Client: My target is a thioredoxin domain-containing protein from Bacteroidota, possibly just one domain of it, and my binder is a nanobody.

Target sequence: MTDSLKQKIATEKGLIAYFYSDRCAPCISLRPKVSQMVGGGFPGMGLVFINSEDHPETTAHFSVFANPAIIVFFEGKEYRRYSKYISINELGGDIERIYTMVFE

Starting nanobody: QVQLVESGGGLVQAGGSLRLSCAASGFTVSKRRMHWYRQAPGKEREWVAAIGIIGGIAHYADSVKGRFTISRDNAKNTVYLQMNSLKPEDTAVYYCNVRIRREDGRVPAYWGQGTQVTVSS

A model of the two together, with the target as the first chain:
């Protein structure tokens, strides 16, 4: 998982990494909302889901200490990260500020 | 099925205004990033404007900024392009566009037929 995620970060214009746990109720309820917002509003962004319990080495490599966590990358670089109480409007607004410059 | 139908084009004098409409079916415009593009004769299709899903934030190409306004009416499932202070260089076929992710993971672009805008000097 770690190497494949690193490769996607390096090669894609924009990528969202979503770290979750099956025991994390906020993760489960937030996941479809993030998926819908990204797919509808930012179709050029890649979206990858990482189960933190299945991939502790990947979670540690990216310094993820709580779930849910979202890391947004543009052109190989971390742009922003979010954890715990993640606002869809804040996430979407942050992506909106960059997306047109990278993809349009 | 996904359809986009542009309308509202026509012949107008320089300095005039037109409002283009894009009636959408097969999807909900408020849940999708929507675009206007244009193509002048002998030129590549160029991006004009976009409206996002979060807060309805609009973006514009530099050549139209301050003169064009993208908007939508969710009740009518329609996107608009208000074009003011039109110039001869705005003459083009204007297209509405959306990208929709399919079940196989592809994200095809859908285009309308276009509407002609002709600005005379």
């Amino acid at each position: 998982m770690t190497d494949s995620l690193k490769q996607k970060i390096a090669t894609e214009k924009g990528l969202i990494a979503y770290f979750y746990s099956d025991r994390c109720a906020p993760c489960i309820s937030l996941r479809p909302k993030v998926s819908q917002m990204v797919g509808g509003g930012f179709p050029g962004m890649g979206l990858v889901f990482i189960n933190s319990e299945d991939h502790p080495e990947t979670t540690a490599h990216f310094s993820v200490f709580a779930n849910p966590a979202i890391i947004v990358f543009f052109e190989g670089k971390e742009y922003r990260r979010y954890s715990k109480y993640i606002s869809i409007n804040e996430l979407g607004g942050d992506i909106e500020r960059i997306y047109t410059m990278v993809f349009e | 099925q996904v359809q986009l139908v542009e309308s509202g084009g026509g012949l107008v004098q320089a300095g005039g205004s037109l409002r283009l409409s894009c009636a959408a079916s097969g999807f909900t415009v408020s849940k999708r990033r929507m675009h206007w593009y244009r193509q002048a004769p002998g030129k590549e299709r160029e991006w004009v404007a976009a409206i996002g899903i979060i807060g309805g934030i609009a973006h514009y190409a530099d050549s139209v900024k301050g003169r064009f306004t993208i908007s939508r009416d969710n009740a009518k499932n329609t996107v608009y392009l208000q074009m003011n202070s039109l110039k001869p260089e705005d003459t083009a076929v204007y297209y509405c566009n959306v990208r929709i992710r399919r079940e196989d993971g592809r994200v095809p672009a859908y285009w309308g037929q276009g509407t002609q805008v002709t600005v005379s000097s």

What is the site like?

Consultant: It combines a glycine-rich helix end and its following loop, around target G40 to P43, with the last helix and tail, which carry the acidic E96 and E104. Numbering is sequential along each chain, with no antibody scheme. Every structure and binding effect here is a prediction, and nothing is measured.

Client: Do H to F at position 35, G to D at 52 and I to P at 54 give the nanobody better affinity?

Consultant: No, far poorer predicted affinity, with no reliable placement on the target. Phenylalanine cannot make binder H35's hydrogen bond to target E104, aspartate brings negative charge near target E96, and proline may distort CDR2 where I54 rests on target M37, N89 and G92. Any could be responsible.

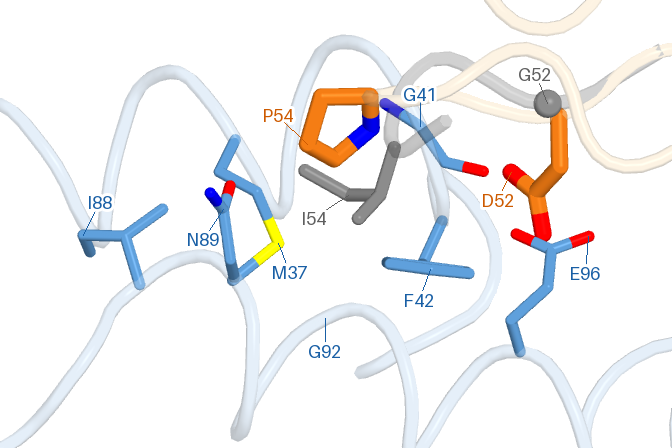
Binder I to P at 54 and G to D at 52, overlaid on the parent's pose near target M37, G92 and E96, with old side chains gray, new ones orange and target residues blue. Only one of the repeated predictions is pictured each time, with dashes for its possible hydrogen bonds; the text follows the consensus of the predictions, so the two can differ.

Client: If I try I to V at position 53 and D to S at 104, what do you anticipate?

Consultant: A predicted improvement, so this candidate becomes the parent sequence. In CDR2, the shorter valine keeps touching target G41 but lets go of M37. Binder position 104 makes no lasting contact either way, though losing an acid might suit this acidic site. The contacts alone don't explain the gain.

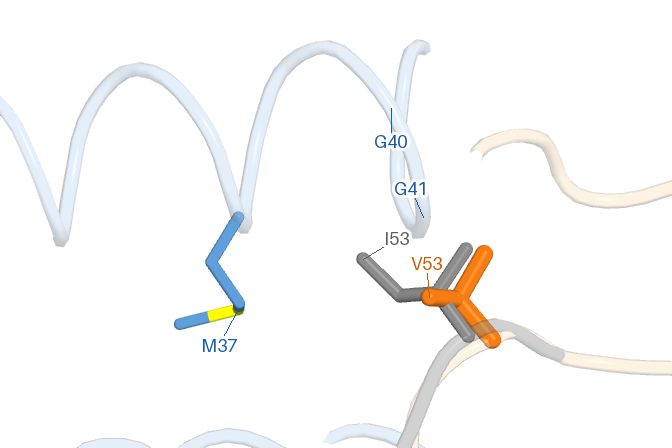
Binder I to V at 53, beside target M37, G40 and G41.

Client: Should V to A at position 53, I to L at 100 and V to R at 107 go into affinity maturation?

Consultant: No; they seem to undermine modelled binding severely, leaving the docking uncertain. Alanine offers target G41 less surface, and arginine replaces a compact hydrophobic contact with target P43. Binder I100 has no stable contact to lose.

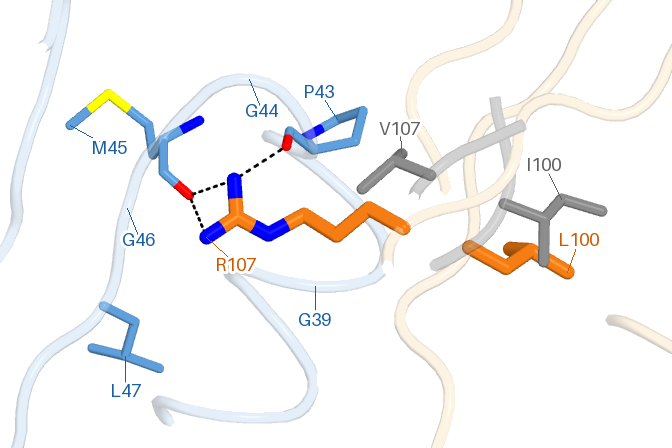
Binder V to R at 107 and I to L at 100, near target P43 and G44.

Client: My claim is that H to Y at position 35, I to V at 57 and R to K at 99 make a better binder. Agree?

Consultant: Disagree; it's predicted to be about equal, so the parent sequence stays. Binder H35 has no steady contact in this parent, whereas tyrosine reaches target E104 and hydrogen-bonds to it. Valine still lies against target E96, but lysine only grazes target P43, where arginine packs. These changes may cancel.

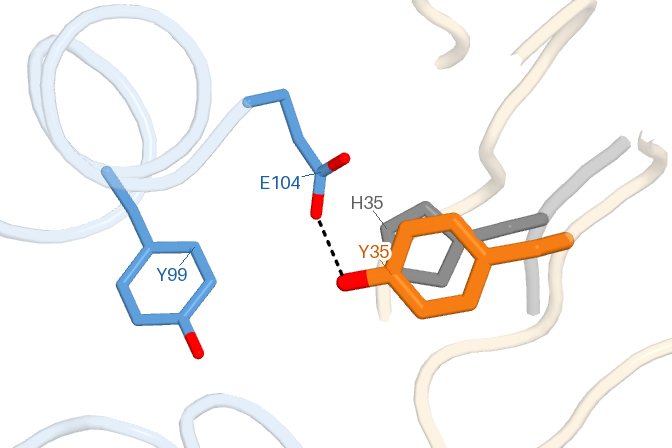
Binder H to Y at 35, beside target Y99 and E104.

Client: Do G to Y at position 52, H to F at 59, R to Y at 99 and R to L at 101 improve affinity?

Consultant: No, computed affinity is much poorer, and no dependable complex emerges. Phenylalanine cannot replace binder H59's hydrogen bond to target E96, nor leucine binder R101's bonds to the backbone of target P43 and M45. The tyrosines may also crowd target E96 and P43.

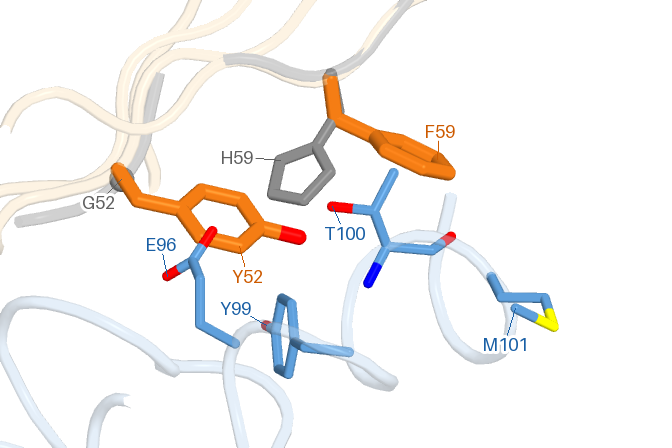
Binder G to Y at 52 and H to F at 59, overlaid on the parent's pose near target E96 and T100.

Client: What would you expect from K to L at position 31, I to V at 54, I to V at 57 and H to Y at 59?

Consultant: A steep predicted decline, without a trustworthy pose. Binder K31 only brushes target G40 and G41, and the valines trim contacts along the helices. I suspect tyrosine fits poorly where H59 meets target E96 and T100, but that mutation isn't isolated.

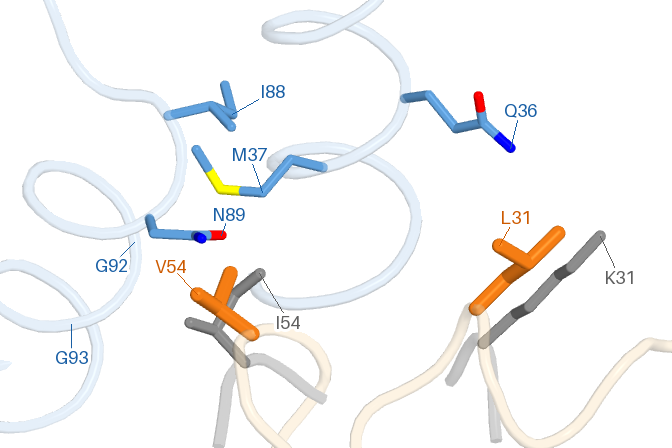
Binder I to V at 54 and K to L at 31, with target M37, N89 and G92.

Client: Should I take forward I to V at position 54, I to M at 57, R to I at 99 and V to I at 107?

Consultant: No; they appear to weaken predicted binding. Binder V54 keeps target M37 and G92 and adds N89, while M57 still meets target E96. In CDR3, I99 stays on target P43, but I107 hardly reaches it. That looser contact, or the lost positive charge at 99, may be the cost.

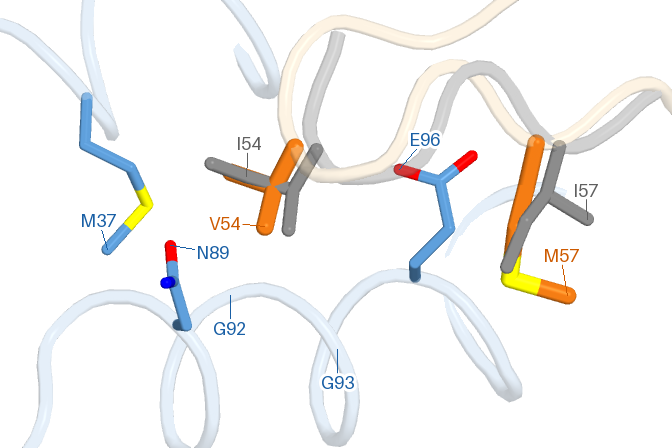
Binder I to V at 54 and I to M at 57, against target N89, G92 and E96.

Client: I claim R to K at position 99 with R to S at 101 beats the parent sequence. Agree?

Consultant: Disagree; it's predicted to bind far worse, with no settled orientation. Binder K99, by target P43, appears earlier in a neutral candidate, so suspicion falls on serine, probably too short for R101's hydrogen bonds to the target backbone.

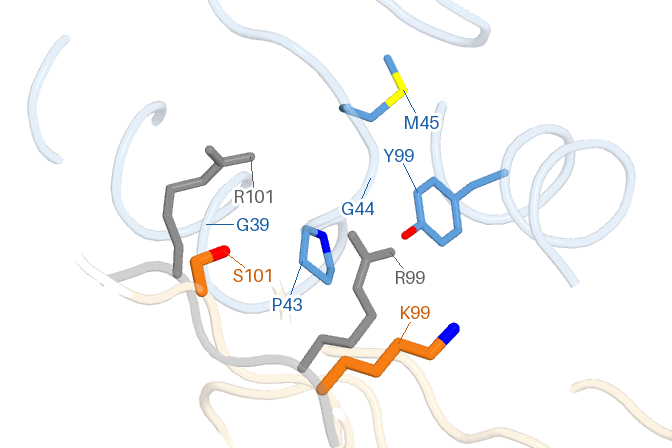
Binder R to S at 101 and R to K at 99, near target P43 and M45.

Client: Do I to L at position 54, G to N at 56, I to V at 57 and R to K at 99 raise affinity?

Consultant: Yes, better predicted affinity, and all are kept in the new parent sequence. Binder K99 rests on target P43 and gains a salt bridge to E104. Leucine keeps target G92 but releases M37, valine keeps target E96, and asparagine makes no regular contact. The bridge plausibly helps, although the earlier lysine candidates don't show it.

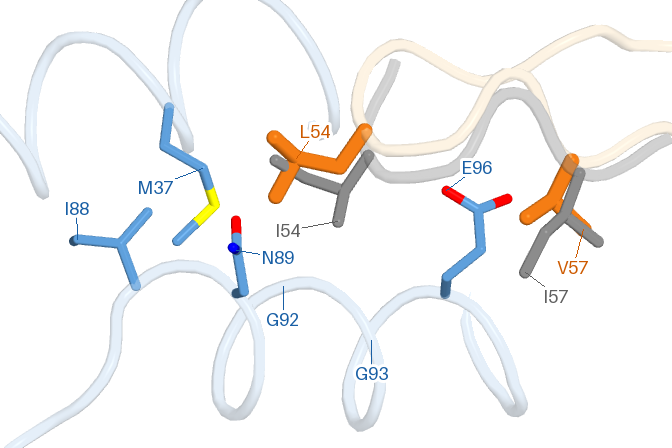
Binder I to L at 54 and I to V at 57, beside target G92 and E96.

Client: Suppose I try R to Y at position 33, G to L at 52, V to L at 53 and R to Y at 101?

Consultant: Expect a large decline in computed binding, with the pose unresolved. Binder R33, in CDR1, hydrogen-bonds to the backbone of target G40 and G41, lies against F42 and Y99, and pairs with E96. Tyrosine cannot supply that charge, and R101's backbone bonds are also at risk, while the leucines add bulk near target E96 and G41.

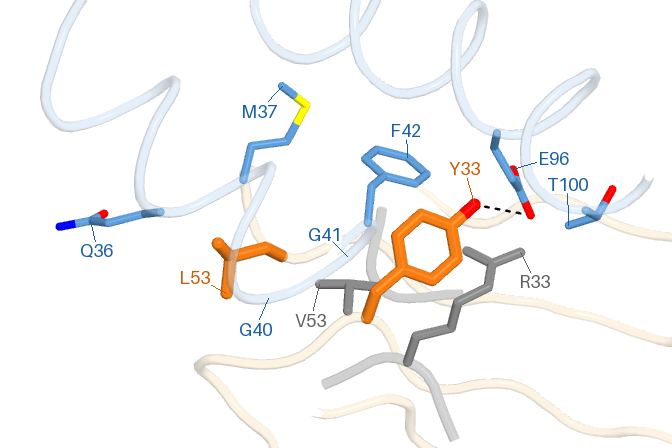
Binder R to Y at 33 and V to L at 53, near target G41, F42 and E96.

Client: Do V to Y at position 53, L to Y at 54, K to Y at 99 and R to S at 101 belong in the maturation round?

Consultant: No; they seem very damaging to predicted binding, and no convincing fit appears. Large rings replace aliphatic contacts with target G41 and G92, while CDR3 gives up the charge that pairs with target E104 and the arginine that reaches the target backbone.

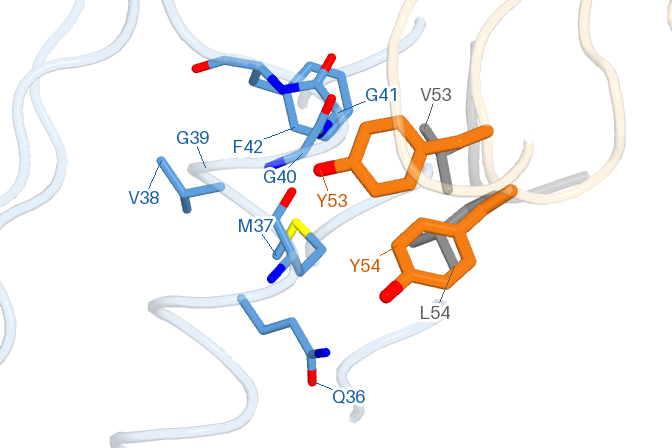
Binder L to Y at 54 and V to Y at 53, overlaid on the parent's pose near target M37 and G41.

Client: Would you agree that K to G at position 31, G to S at 52 and V to S at 57 make a better binder?

Consultant: No, it's modelled as much worse, with no reliable pose. Binder K31 and G52 only skim the target, so their contacts explain little. Serine at 57 offers less packing against target E96, and CDR2 may need glycine's flexibility or small size at 52.

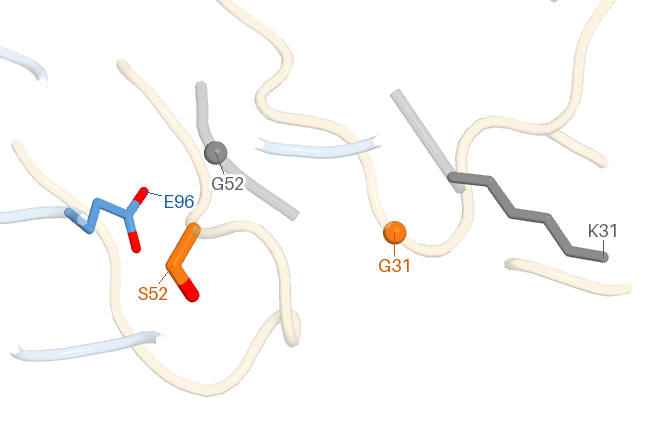
Binder K to G at 31 and G to S at 52, with target E96.

Client: Is affinity better with K to R at position 31, G to R at 52 and V to L at 53?

Consultant: No, predicted affinity is far poorer, and the placement is unclear. Arginine at 31 preserves the charge, and at 52 it could in principle pair with target E96. There may simply be no room for it, or for leucine against target G41.

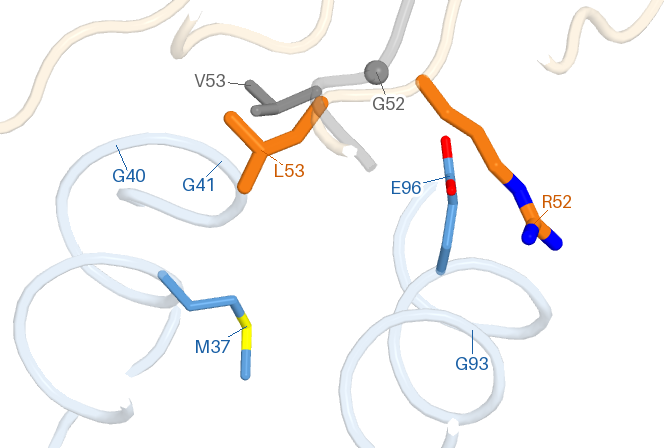
Binder V to L at 53 and G to R at 52, near target G41 and E96.

Client: What do you anticipate for K to D at position 31, R to K at 33, G to V at 52 and L to D at 54?

Consultant: A sharp predicted decline, with no credible docking. Lysine keeps binder R33's charge but lacks its broad, branched hydrogen-bonding group. Valine fills the space near target E96, and the aspartates add negative charge, one replacing the hydrophobic contact with target G92.

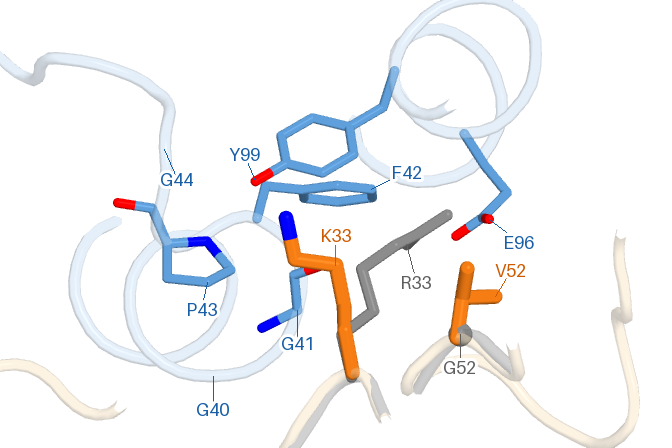
Binder R to K at 33 and G to V at 52, overlaid on the parent's pose near target G41 and E96.

Client: Should H to Y at position 35, E to S at 103 and P to E at 108 go into maturation?

Consultant: Yes; they seem to boost predicted binding, making this the parent sequence. Tyrosine leans on target E104, as histidine does by this stage. Binder positions 103 and 108 stay free of steady contacts, and V107 loses target P43. The larger ring or a reshaped CDR3 might help, but the contacts don't settle it.

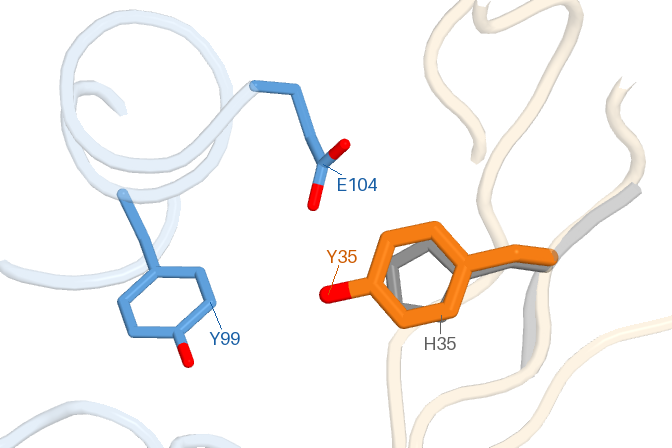
Binder H to Y at 35, next to target Y99 and E104.

Client: My claim is that R to K at position 32, K to P at 99 and R to N at 101 improve the binder. Agree?

Consultant: Disagree; predicted binding is far worse, and the complex is ill-defined. Binder R32 only grazes target G39 and G40. More probably, the damage comes from proline removing the salt bridge to target E104, or asparagine falling short of target P43's backbone.

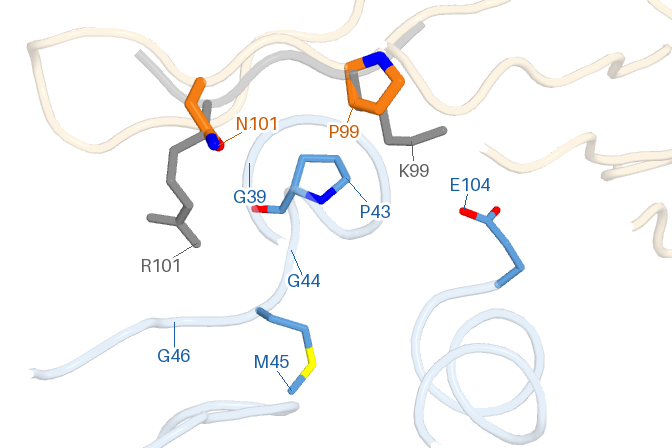
Binder R to N at 101 and K to P at 99, overlaid on the parent's pose near target P43 and E104.

Client: Do H to K at position 59 and K to R at 99 give better affinity?

Consultant: No, much poorer computed affinity. Binder R99 keeps the bridge to target E104, but K59 loses histidine's hydrogen bond to target E96 and scarcely meets E96 or T100. Binder R33 also loses its bond to target G41's backbone. This suggests that positive charge cannot substitute for the histidine ring's fit.

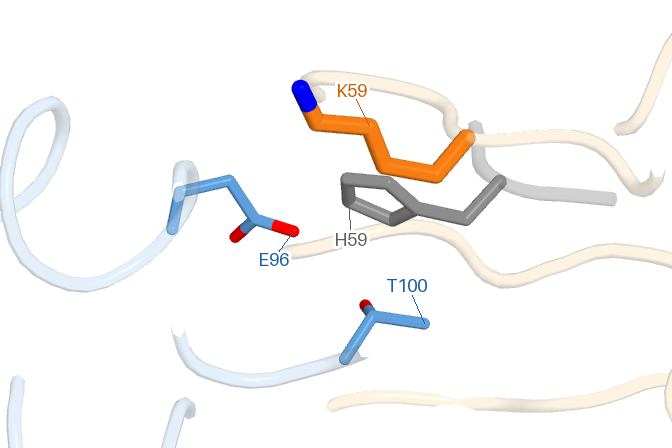
Binder H to K at 59, beside target E96 and T100.

Client: And if I try R to N at position 33 with H to S at 59?

Consultant: A large predicted decline, with no firm pose. Both binder residues normally engage target E96, and these shorter, neutral replacements probably cannot reach it.

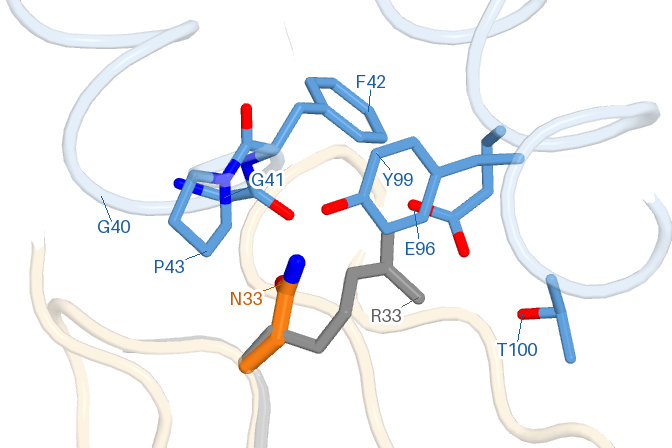
Binder R to N at 33, overlaid on the parent's pose near target G41, E96 and Y99.

Client: Which design comes out best overall?

Consultant: The parent sequence carrying Y35, V53, L54, N56, V57, K99, S103, S104 and E108. It is predicted to bind far better than the start, with moderate confidence in its interface.

Final nanobody: QVQLVESGGGLVQAGGSLRLSCAASGFTVSKRRMYWYRQAPGKEREWVAAIGVLGNVAHYADSVKGRFTISRDNAKNTVYLQMNSLKPEDTAVYYCNVKIRRSSGRVEAYWGQGTQVTVSS

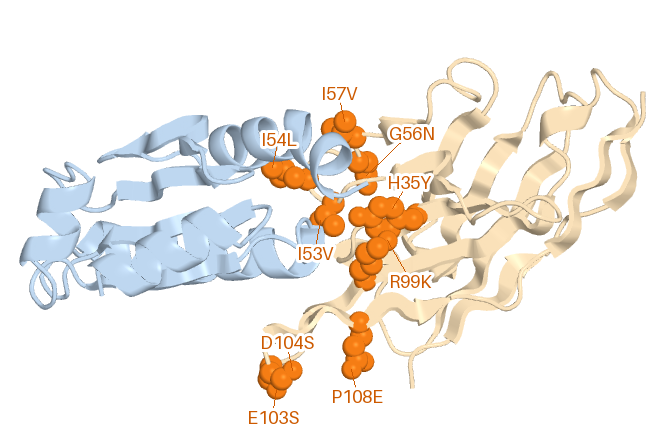
The whole final complex, with the target pale blue, the binder pale orange and side chains that differ from the start as orange spheres.

Client: So what does this target want from a binder?

Consultant: The predictions favor partners for its exposed acids and backbone. Binder R33 spans target G40, G41 and E96, H59 hydrogen-bonds to target E96 and lies on T100, and R101 reaches the backbone of target P43. Target E104 takes a salt bridge from binder K99, a hydrogen bond from framework Y37, and packing from Y35 and framework W47. In CDR2, modest aliphatic side chains suit: V53 on target G41, L54 on target N89 and G92, and V57 on target E96.

The predictions argue against replacing binder R33, G52, H59 or R101, enlarging position 53 beyond isoleucine, or removing the positive charge at 99. Since the mutations come in groups, these are inferences from recurring patterns, and no single mutation's effect is established.